Researcher: The target is the bacterial nitrogen regulatory protein P-II: MKEVKAYLKKHKVDAVVFALSKITALTGLSVVEVKGFGRGRGKTAGARIGAFEERLFDAPSIKLEVVCRDELVEEIISTIVAHAHTGLRSDGKIYVSHVENAVRISTGERGEDAV

The starting binder is this nanobody: QVQLQESGGGLVQPGGSLRLSCAASGFYFRIANMYWVRQAPEKGLEWVSTISGLLNDTYYKDSVKGRFTVSRDNAKNTLYLQMNSLKPEDAAQYYCAKGGNLVIFGGPPPMDIDYRGQGTQVTVSS

Here is the predicted structure of the unmutated complex.
């Protein structure tokens, strides 16, 4: 089992979620508004002052979280990338992590049957 | 903080129509699942309709299906309920409610009401 976390621009989230809804083996996802804070090293690369200035700007972003079977991970990643890409800096990031176990609280089912 | 203000209630004859509105603020409306619930005198709170945050999927209690239409305007942060062919049993205080942000593909999100407004009264009588 894997967890896929995607950090996306607000205006891309609708297209991404709609495209993910077409993956019939995928049952759903969680979405939350987040505020990020990071260094501005892209096109403004150089002194630490650039990173400090980017720290002063607080723009909302969207985090998607989905837990899935291993075989879906690449389809999910490809789908997110295809619909979130603008070619500009700060298009977002995707992290994939191992999920050691899952439990459905209502039934007590464990592992992939709980996903 | 989170604020939900319902409006559009009133007195209507059986077979009549009303449109309820709910102005929302204090949260990112676009991603929130939204609900209409109602309460008649001496009854518990009853689910009426759901509209999902991102997919805009709509769901209805069987007794209102075909008569009620839920919709949202994400640019105005407003939830709507169009009620047609109203019956005496539809008379109730109607509440707009905010849920969580879980997206279920091919089904309704679980009803997890975080907040509700003060409500608007719908009365159906001749």
């Amino acid at each position: 089992m894997k967890e896929v976390k995607a950090y996306l621009k607000k205006h891309k989230v609708d297209a991404v979620v709609f495209a993910l809804s077409k993956i019939t083996a995928l049952t759903g996802l969680s979405v939350v508004e987040v505020k990020g804070f990071g260094r501005g090293r892209g096109k403004t690369a150089g002194a630490r002052i650039g990173a400090f200035e980017e720290r002063l700007f607080d723009a909302p972003s969207i985090k998607l979280e989905v837990v899935c079977r291993d075989e879906l991970v690449e389809e999910i990643i490809s789908t997110i990338v295809a619909h979130a890409h603008t070619g500009l800096r700060s298009d977002g990031k995707i992290y994939v992590s191992h999920v050691e176990n899952a439990v459905r609280i209502s039934t007590g089912e464990r592992g992939e049957d709980a996903v | 903080q989170v604020q939900l203000q319902e409006s559009g209630g009133g007195l209507v004859q059986p077979g009549g129509s009303l449109r309820l509105s709910c102005a929302a603020s204090g949260f990112y409306f676009r991603i929130a699942n939204m609900y209409w619930v109602r309460q008649a005198p001496e009854k518990g709170l009853e689910w009426v309709s759901t509209i999902s945050g991102l997919l805009n999927d709509t769901y209805y209690k069987d007794s209102v299906k075909g008569r009620f239409t839920v919709s949202r305007d994400n640019a105005k942060n407003t939830l709507y309920l169009q009620m047609n062919s109203l019956k005496p049993e539809d008379a109730a205080q109607y509440y707009c409610a905010k849920g969580g942000n879980l997206v279920i593909f091919g089904g309704p999100p679980p009803m997890d009401i975080d907040y509700r407004g003060q409500g608007t009264q719908v009365t159906v009588s001749s």

Modeller: All the structures and effects here are computed predictions, untested by experiment.

Researcher: Numbering straight along each chain, the first design changes binder Val103 to Ile in CDR3. The valine rests against target Leu29, and their backbones share a hydrogen bond. What happens?

Modeller: Computed binding goes up, and this becomes the parent sequence. Ile103 keeps both interactions and also reaches target Val31, although binder Asn101 loses a hydrogen bond to that residue's backbone. The extra carbon probably covers the hydrophobic side of this target strand more fully.

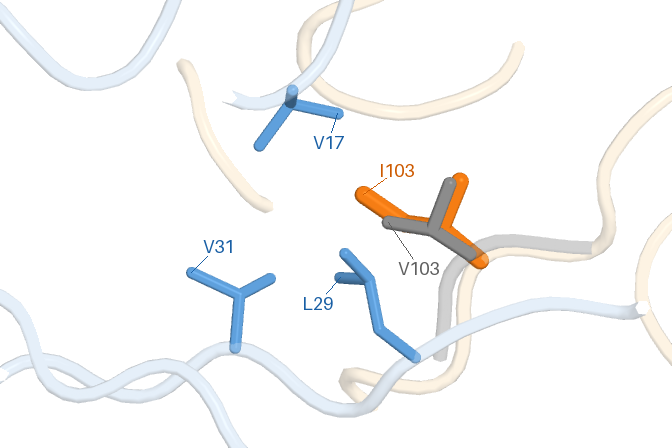
Binder Val103 to Ile, with the old side chain in gray, the new one in orange, and target Val17, Leu29 and Val31 in blue. The close-ups each come from a single predicted structure, whose polar contacts are dashed; the text counts only contacts that most of the models share.

Researcher: In CDR1, binder Tyr28 lies against target Lys10, Glu33 and Ile62. What about Tyr28 to Val?

Modeller: The mutation is predicted to be deleterious, so tyrosine stays. Valine touches only Glu33, and seems too short to span the target's helix and strands as the ring does.

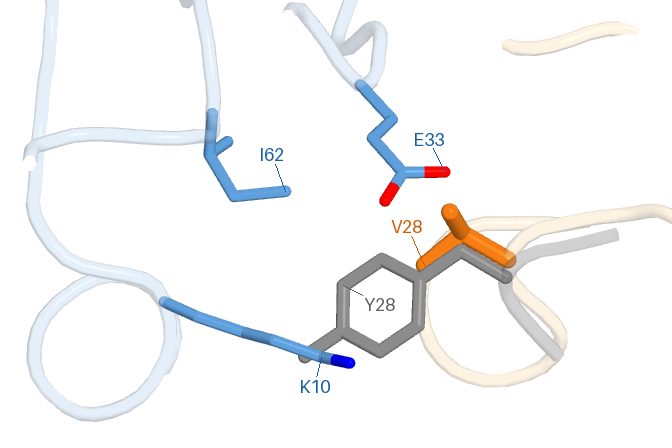
Binder Tyr28 to Val beside target Lys10, Glu33 and Ile62.

Researcher: Suppose binder Tyr28 to Asp comes with Leu54 to Asn. That CDR2 leucine sits among target Val13, Val17 and Val31.

Modeller: Computed binding goes down sharply, and neither mutation is kept. The binder can no longer be placed reliably, so there are no new contacts to interpret. Putting small polar groups in place of two packing side chains plausibly removes too much hydrophobic contact, but their separate costs are unknown.

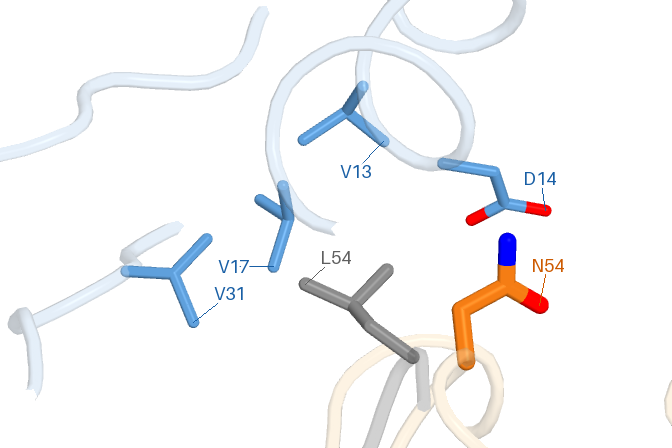
Binder Leu54 to Asn, laid onto the parent's pose, with target Val13, Asp14, Val17 and Val31.

Researcher: And binder Tyr28 to Gln alone, replacing the ring next to target Lys10, Glu33 and Ile62?

Modeller: The modelled interface deteriorates, leaving the parent sequence unchanged. Glutamine retains only Glu33. Elsewhere, binder Asn101 regains its hydrogen bond to target Val31, while binder Ile103 loses touch with that residue. Glutamine is longer than valine yet misses the same partners, suggesting that the ring's broad surface matters.

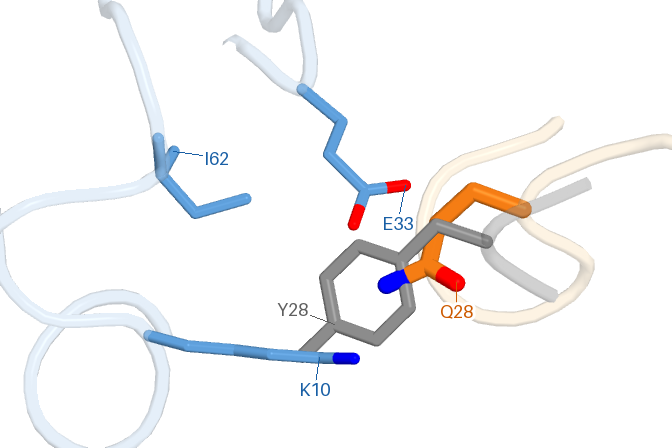
Binder Tyr28 to Gln with target Lys10, Glu33 and Ile62.

Researcher: Another design pairs binder Tyr28 to His with Leu55 to Ile. In the current parent, that CDR2 leucine contacts Val17 and Phe18 on the target helix. How does it fare?

Modeller: The pair is predicted to be strongly deleterious and is dropped. No dependable binding arrangement emerges. Histidine is smaller and more polar than tyrosine, and isoleucine branches closer to the backbone than leucine. Either could disturb the fit, and this design cannot distinguish them.

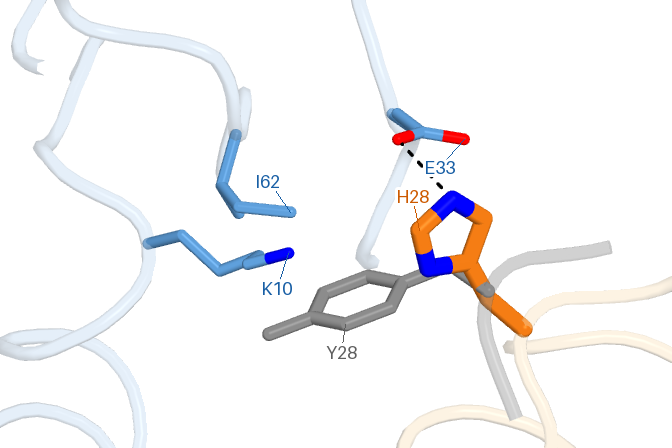
Binder Tyr28 to His near target Lys10, Glu33 and Ile62.

Researcher: Binder Leu102 in CDR3 only grazes target Leu29 and Ser30. What does Leu102 to Arg do?

Modeller: It is predicted to be beneficial, so Arg102 joins Ile103 in the parent sequence. Arginine brushes the same two residues just as lightly, so the contacts do not explain the gain. A charged side chain may simply suit a position that buries little against the target.

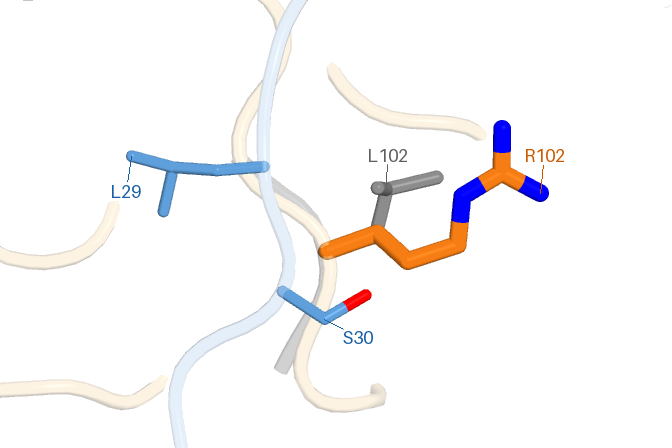
Binder Leu102 to Arg alongside target Leu29 and Ser30.

Researcher: Take binder Tyr28 to Glu with Asn101 to Leu. The tyrosine has its usual partners, while the CDR3 asparagine touches target Val31 and bonds to it backbone to backbone.

Modeller: Computed binding goes down, and the parent sequence stands. Glu28 contacts target Lys10 and forms a salt bridge with it, but loses Ile62 and sits near the like charge of Glu33. Leu101 keeps the backbone bond and leans on target Val32 instead. Binder Arg30 and Arg102 also gain hydrogen bonds, to the target's Lys10 backbone and Thr27 respectively. Lost ring packing and repulsion may outweigh these additions, though neither mutation is isolated.

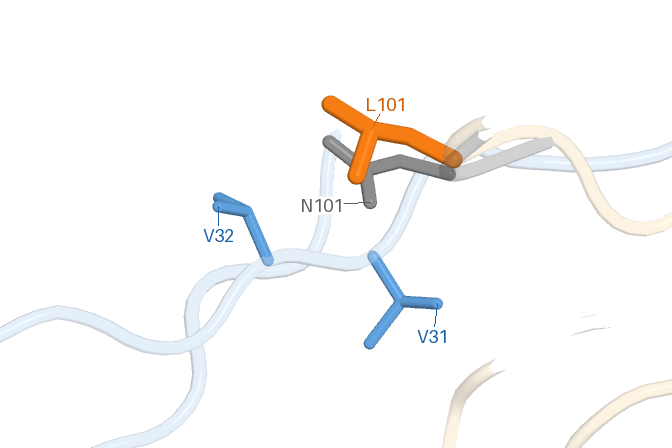
Binder Asn101 to Leu with target Val31 and Val32.

Researcher: Binder Phe105 in CDR3 nestles between Leu20 and Ser21 of the target helix and the stretch from Leu26 to Leu29. Its backbone also bonds to that of target Thr27. What follows from Phe105 to Thr?

Modeller: The modelled interface deteriorates severely, so phenylalanine is retained. Threonine preserves the backbone bond and adds hydrogen bonds to the backbones of target Leu26 and Thr27, but its packing shrinks to Ser21. Binder Leu55 picks up target Ser21 too, and at target Val31, binder Asn101 gains a hydrogen bond while Ile103 loses contact. The new polar bonds apparently cannot replace a ring filling this largely hydrophobic pocket.

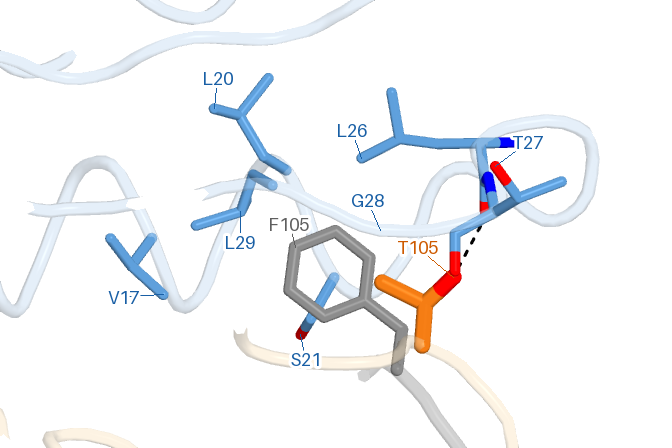
Binder Phe105 to Thr amid target Val17, Leu20, Ser21 and Leu26 through Leu29.

Researcher: With Arg102 present, what about the reversal, binder Ile103 to Val? The isoleucine currently touches target Leu29 and Val31.

Modeller: That is predicted to be deleterious, and Ile103 remains. Valine holds on to Leu29, backbone bond included, but gives up Val31, and binder Leu54 loses target Val17. Binder Arg102 gains hydrogen bonds to target Ser30 and the Leu29 backbone, seemingly without compensating. Both directions of this swap point to the value of isoleucine's extra reach.

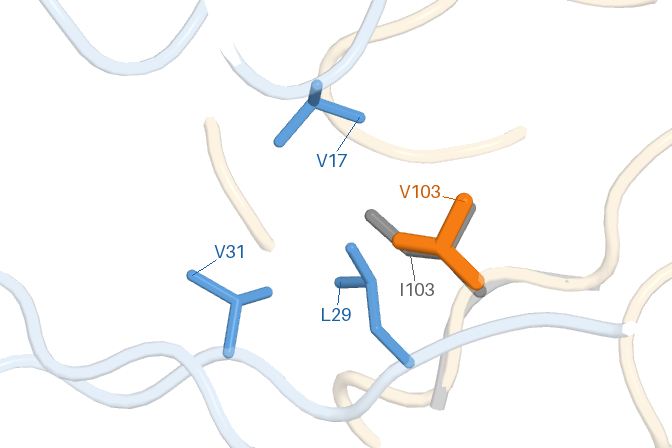
Binder Ile103 to Val next to target Val17, Leu29 and Val31.

Researcher: And binder Leu54 to Arg, where the leucine meets target Val13, Val17 and Val31?

Modeller: Computed binding goes down steeply, so the mutation is discarded. The prediction offers no trustworthy placement of the binder. A cluster of valines has no side chain to satisfy a charge, so a long, charged residue probably fits poorly, even with target Asp14 nearby.

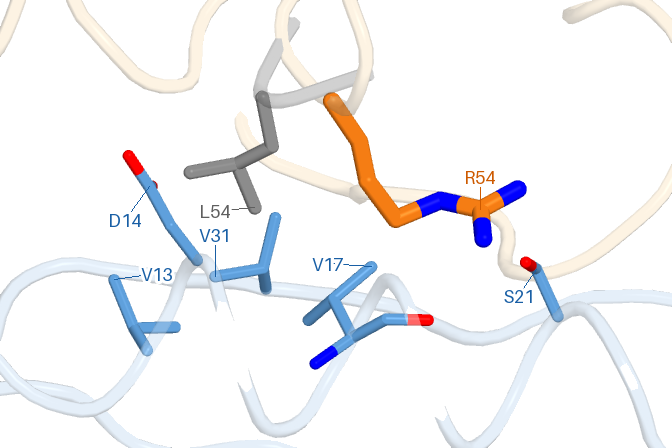
Binder Leu54 to Arg, superimposed on the parent's pose, with target Val13, Asp14, Val17, Ser21 and Val31.

Researcher: Consider binder Ser52 to Gln with Ile104 to Gln. The CDR2 serine has no persistent target contact, and the CDR3 isoleucine just skims target Thr27 and Gly28.

Modeller: The modelled interface improves, and both mutations enter the parent sequence. Gln104 forms a hydrogen bond to the Thr27 backbone, while Gln52 still has no lasting partner on the target. An amide suits an accessible loop backbone, making that bond a plausible reason, but the gain can be assigned only to the pair.

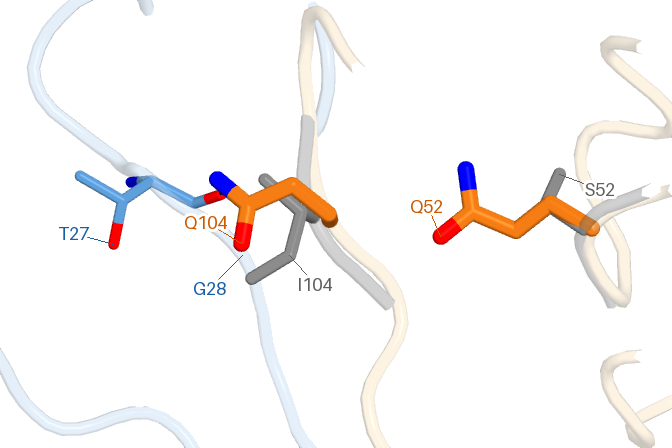
Binder Ile104 to Gln and Ser52 to Gln, with target Thr27 and Gly28.

Researcher: What about combining binder Asn101 to Leu and Phe105 to Thr? Here Asn101 makes just its backbone bond with target Val31, and Phe105 occupies its pocket while also touching target Val17.

Modeller: The combination is predicted to be highly deleterious and is not carried forward. Leu101 keeps the backbone bond and adds target Val32. Thr105 again bonds to the target loop's backbone but packs against Ser21 alone, and binder Ile103 loses target Val31. Since the threonine mutation was very costly by itself, the emptied pocket is the likely main cause.

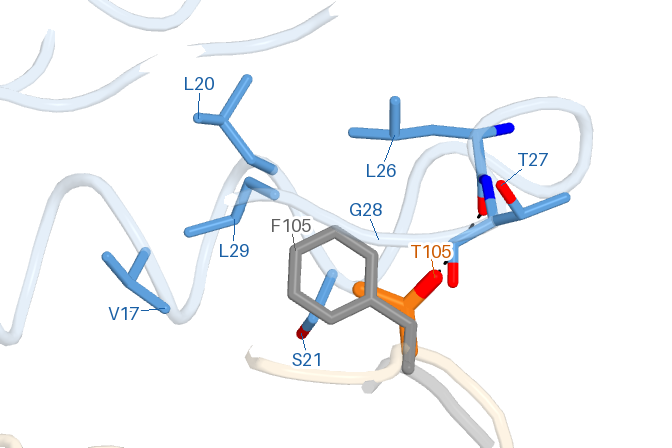
Binder Phe105 to Thr with target Val17, Leu20, Ser21 and Leu26 through Leu29.

Researcher: Suppose binder Phe105 to Thr comes instead with Ile103 to Glu, changing both the pocket residue and the one against target Leu29 and Val31.

Modeller: Computed binding goes down a long way, and the parent sequence is kept. The binder's position is too uncertain to describe contacts. A negative charge facing nonpolar side chains could compound the loss of the ring, although glutamate's own share is unresolved.

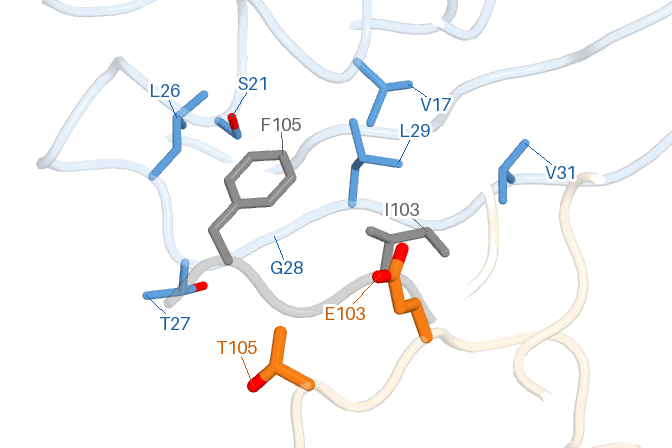
Binder Phe105 to Thr and Ile103 to Glu, laid onto the parent's pose, with target Val17, Ser21, Leu26 through Leu29 and Val31.

Researcher: Binder Leu55 now rests on target Val17 and Ser21. How does Leu55 to Tyr compare?

Modeller: The modelled interface deteriorates, so leucine stays. Tyrosine lies against target Val17 and Phe18 and hydrogen bonds to Ser21 and the Val17 backbone, but binder Leu54 loses target Val31. The bulkier ring may make its own contacts at the expense of its neighbor's fit.

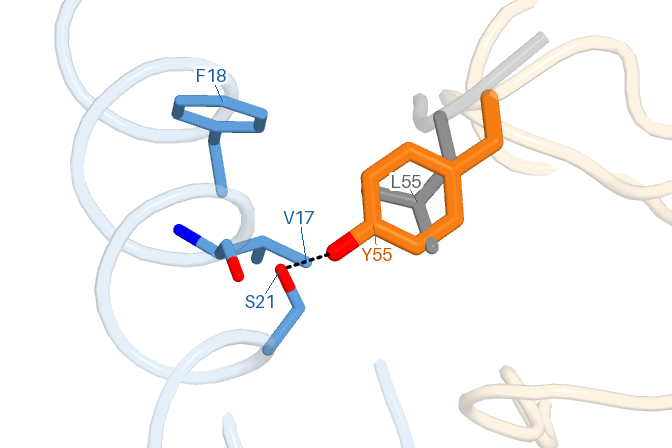
Binder Leu55 to Tyr beside target Val17, Phe18 and Ser21.

Researcher: What of binder Asn101 to His with Ile103 to Gly? Their backbones pair with target Val31 and Leu29 respectively, and the isoleucine side chain touches both.

Modeller: Together they are predicted to be severely deleterious, and neither is adopted. No well-defined complex results. Glycine removes the packing side chain and makes the backbone more flexible, which could loosen the pairing with the target strand. Histidine may also contribute.

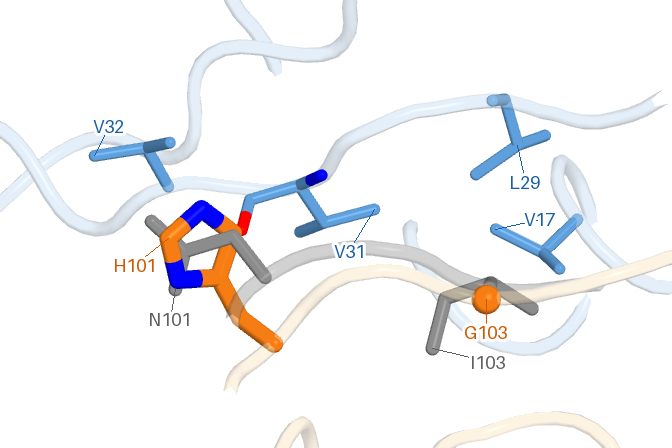
Binder Ile103 to Gly and Asn101 to His, superimposed on the parent's pose, with target Val17, Leu29, Val31 and Val32.

Researcher: Which design ranks highest overall?

Modeller: The one carrying Ser52 to Gln, Leu102 to Arg, Val103 to Ile and Ile104 to Gln. Its computed binding is far above the start's, and its interface is confidently predicted. Its sequence is: QVQLQESGGGLVQPGGSLRLSCAASGFYFRIANMYWVRQAPEKGLEWVSTIQGLLNDTYYKDSVKGRFTVSRDNAKNTLYLQMNSLKPEDAAQYYCAKGGNRIQFGGPPPMDIDYRGQGTQVTVSS

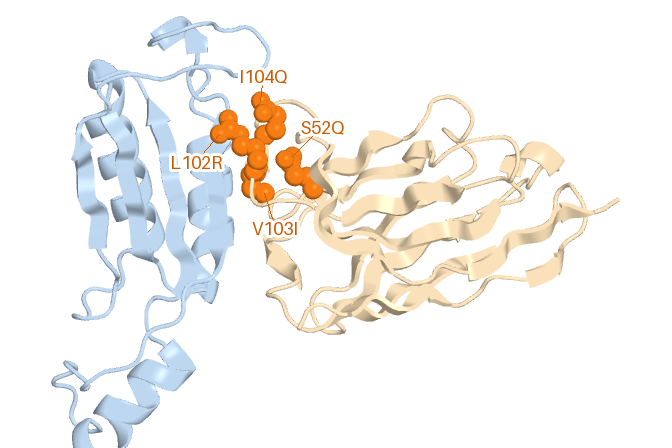
The whole final complex, with the target in pale blue, the binder in pale orange and side chains that differ from the start as orange spheres.

Researcher: So what does this target want from a binder?

Modeller: The predictions favor a CDR3 whose backbone at positions 101, 103 and 105 pairs with target Val31, Leu29 and Thr27. Along it, they prefer isoleucine at 103 to cover the strand and phenylalanine at 105 to fill the pocket between helix and loop. The intervening positions accept long polar side chains: in the final model, binder Arg102 and Gln104 both hydrogen bond to target Thr27.

Outside CDR3, they favor binder leucines at 54 and 55 against the target helix, and tyrosine at 28 spanning target Lys10, Glu33 and Ile62. Binder Arg30 forms a salt bridge with target Asp14, and binder Ile31 covers target Val31 and Val32, though no design varies either.

They disfavor smaller side chains at binder positions 28, 103 and 105, arginine at 54 and a bulky tyrosine at 55. On this surface, added hydrogen bonds or a salt bridge are not predicted to repay the loss of well-fitted hydrophobic packing.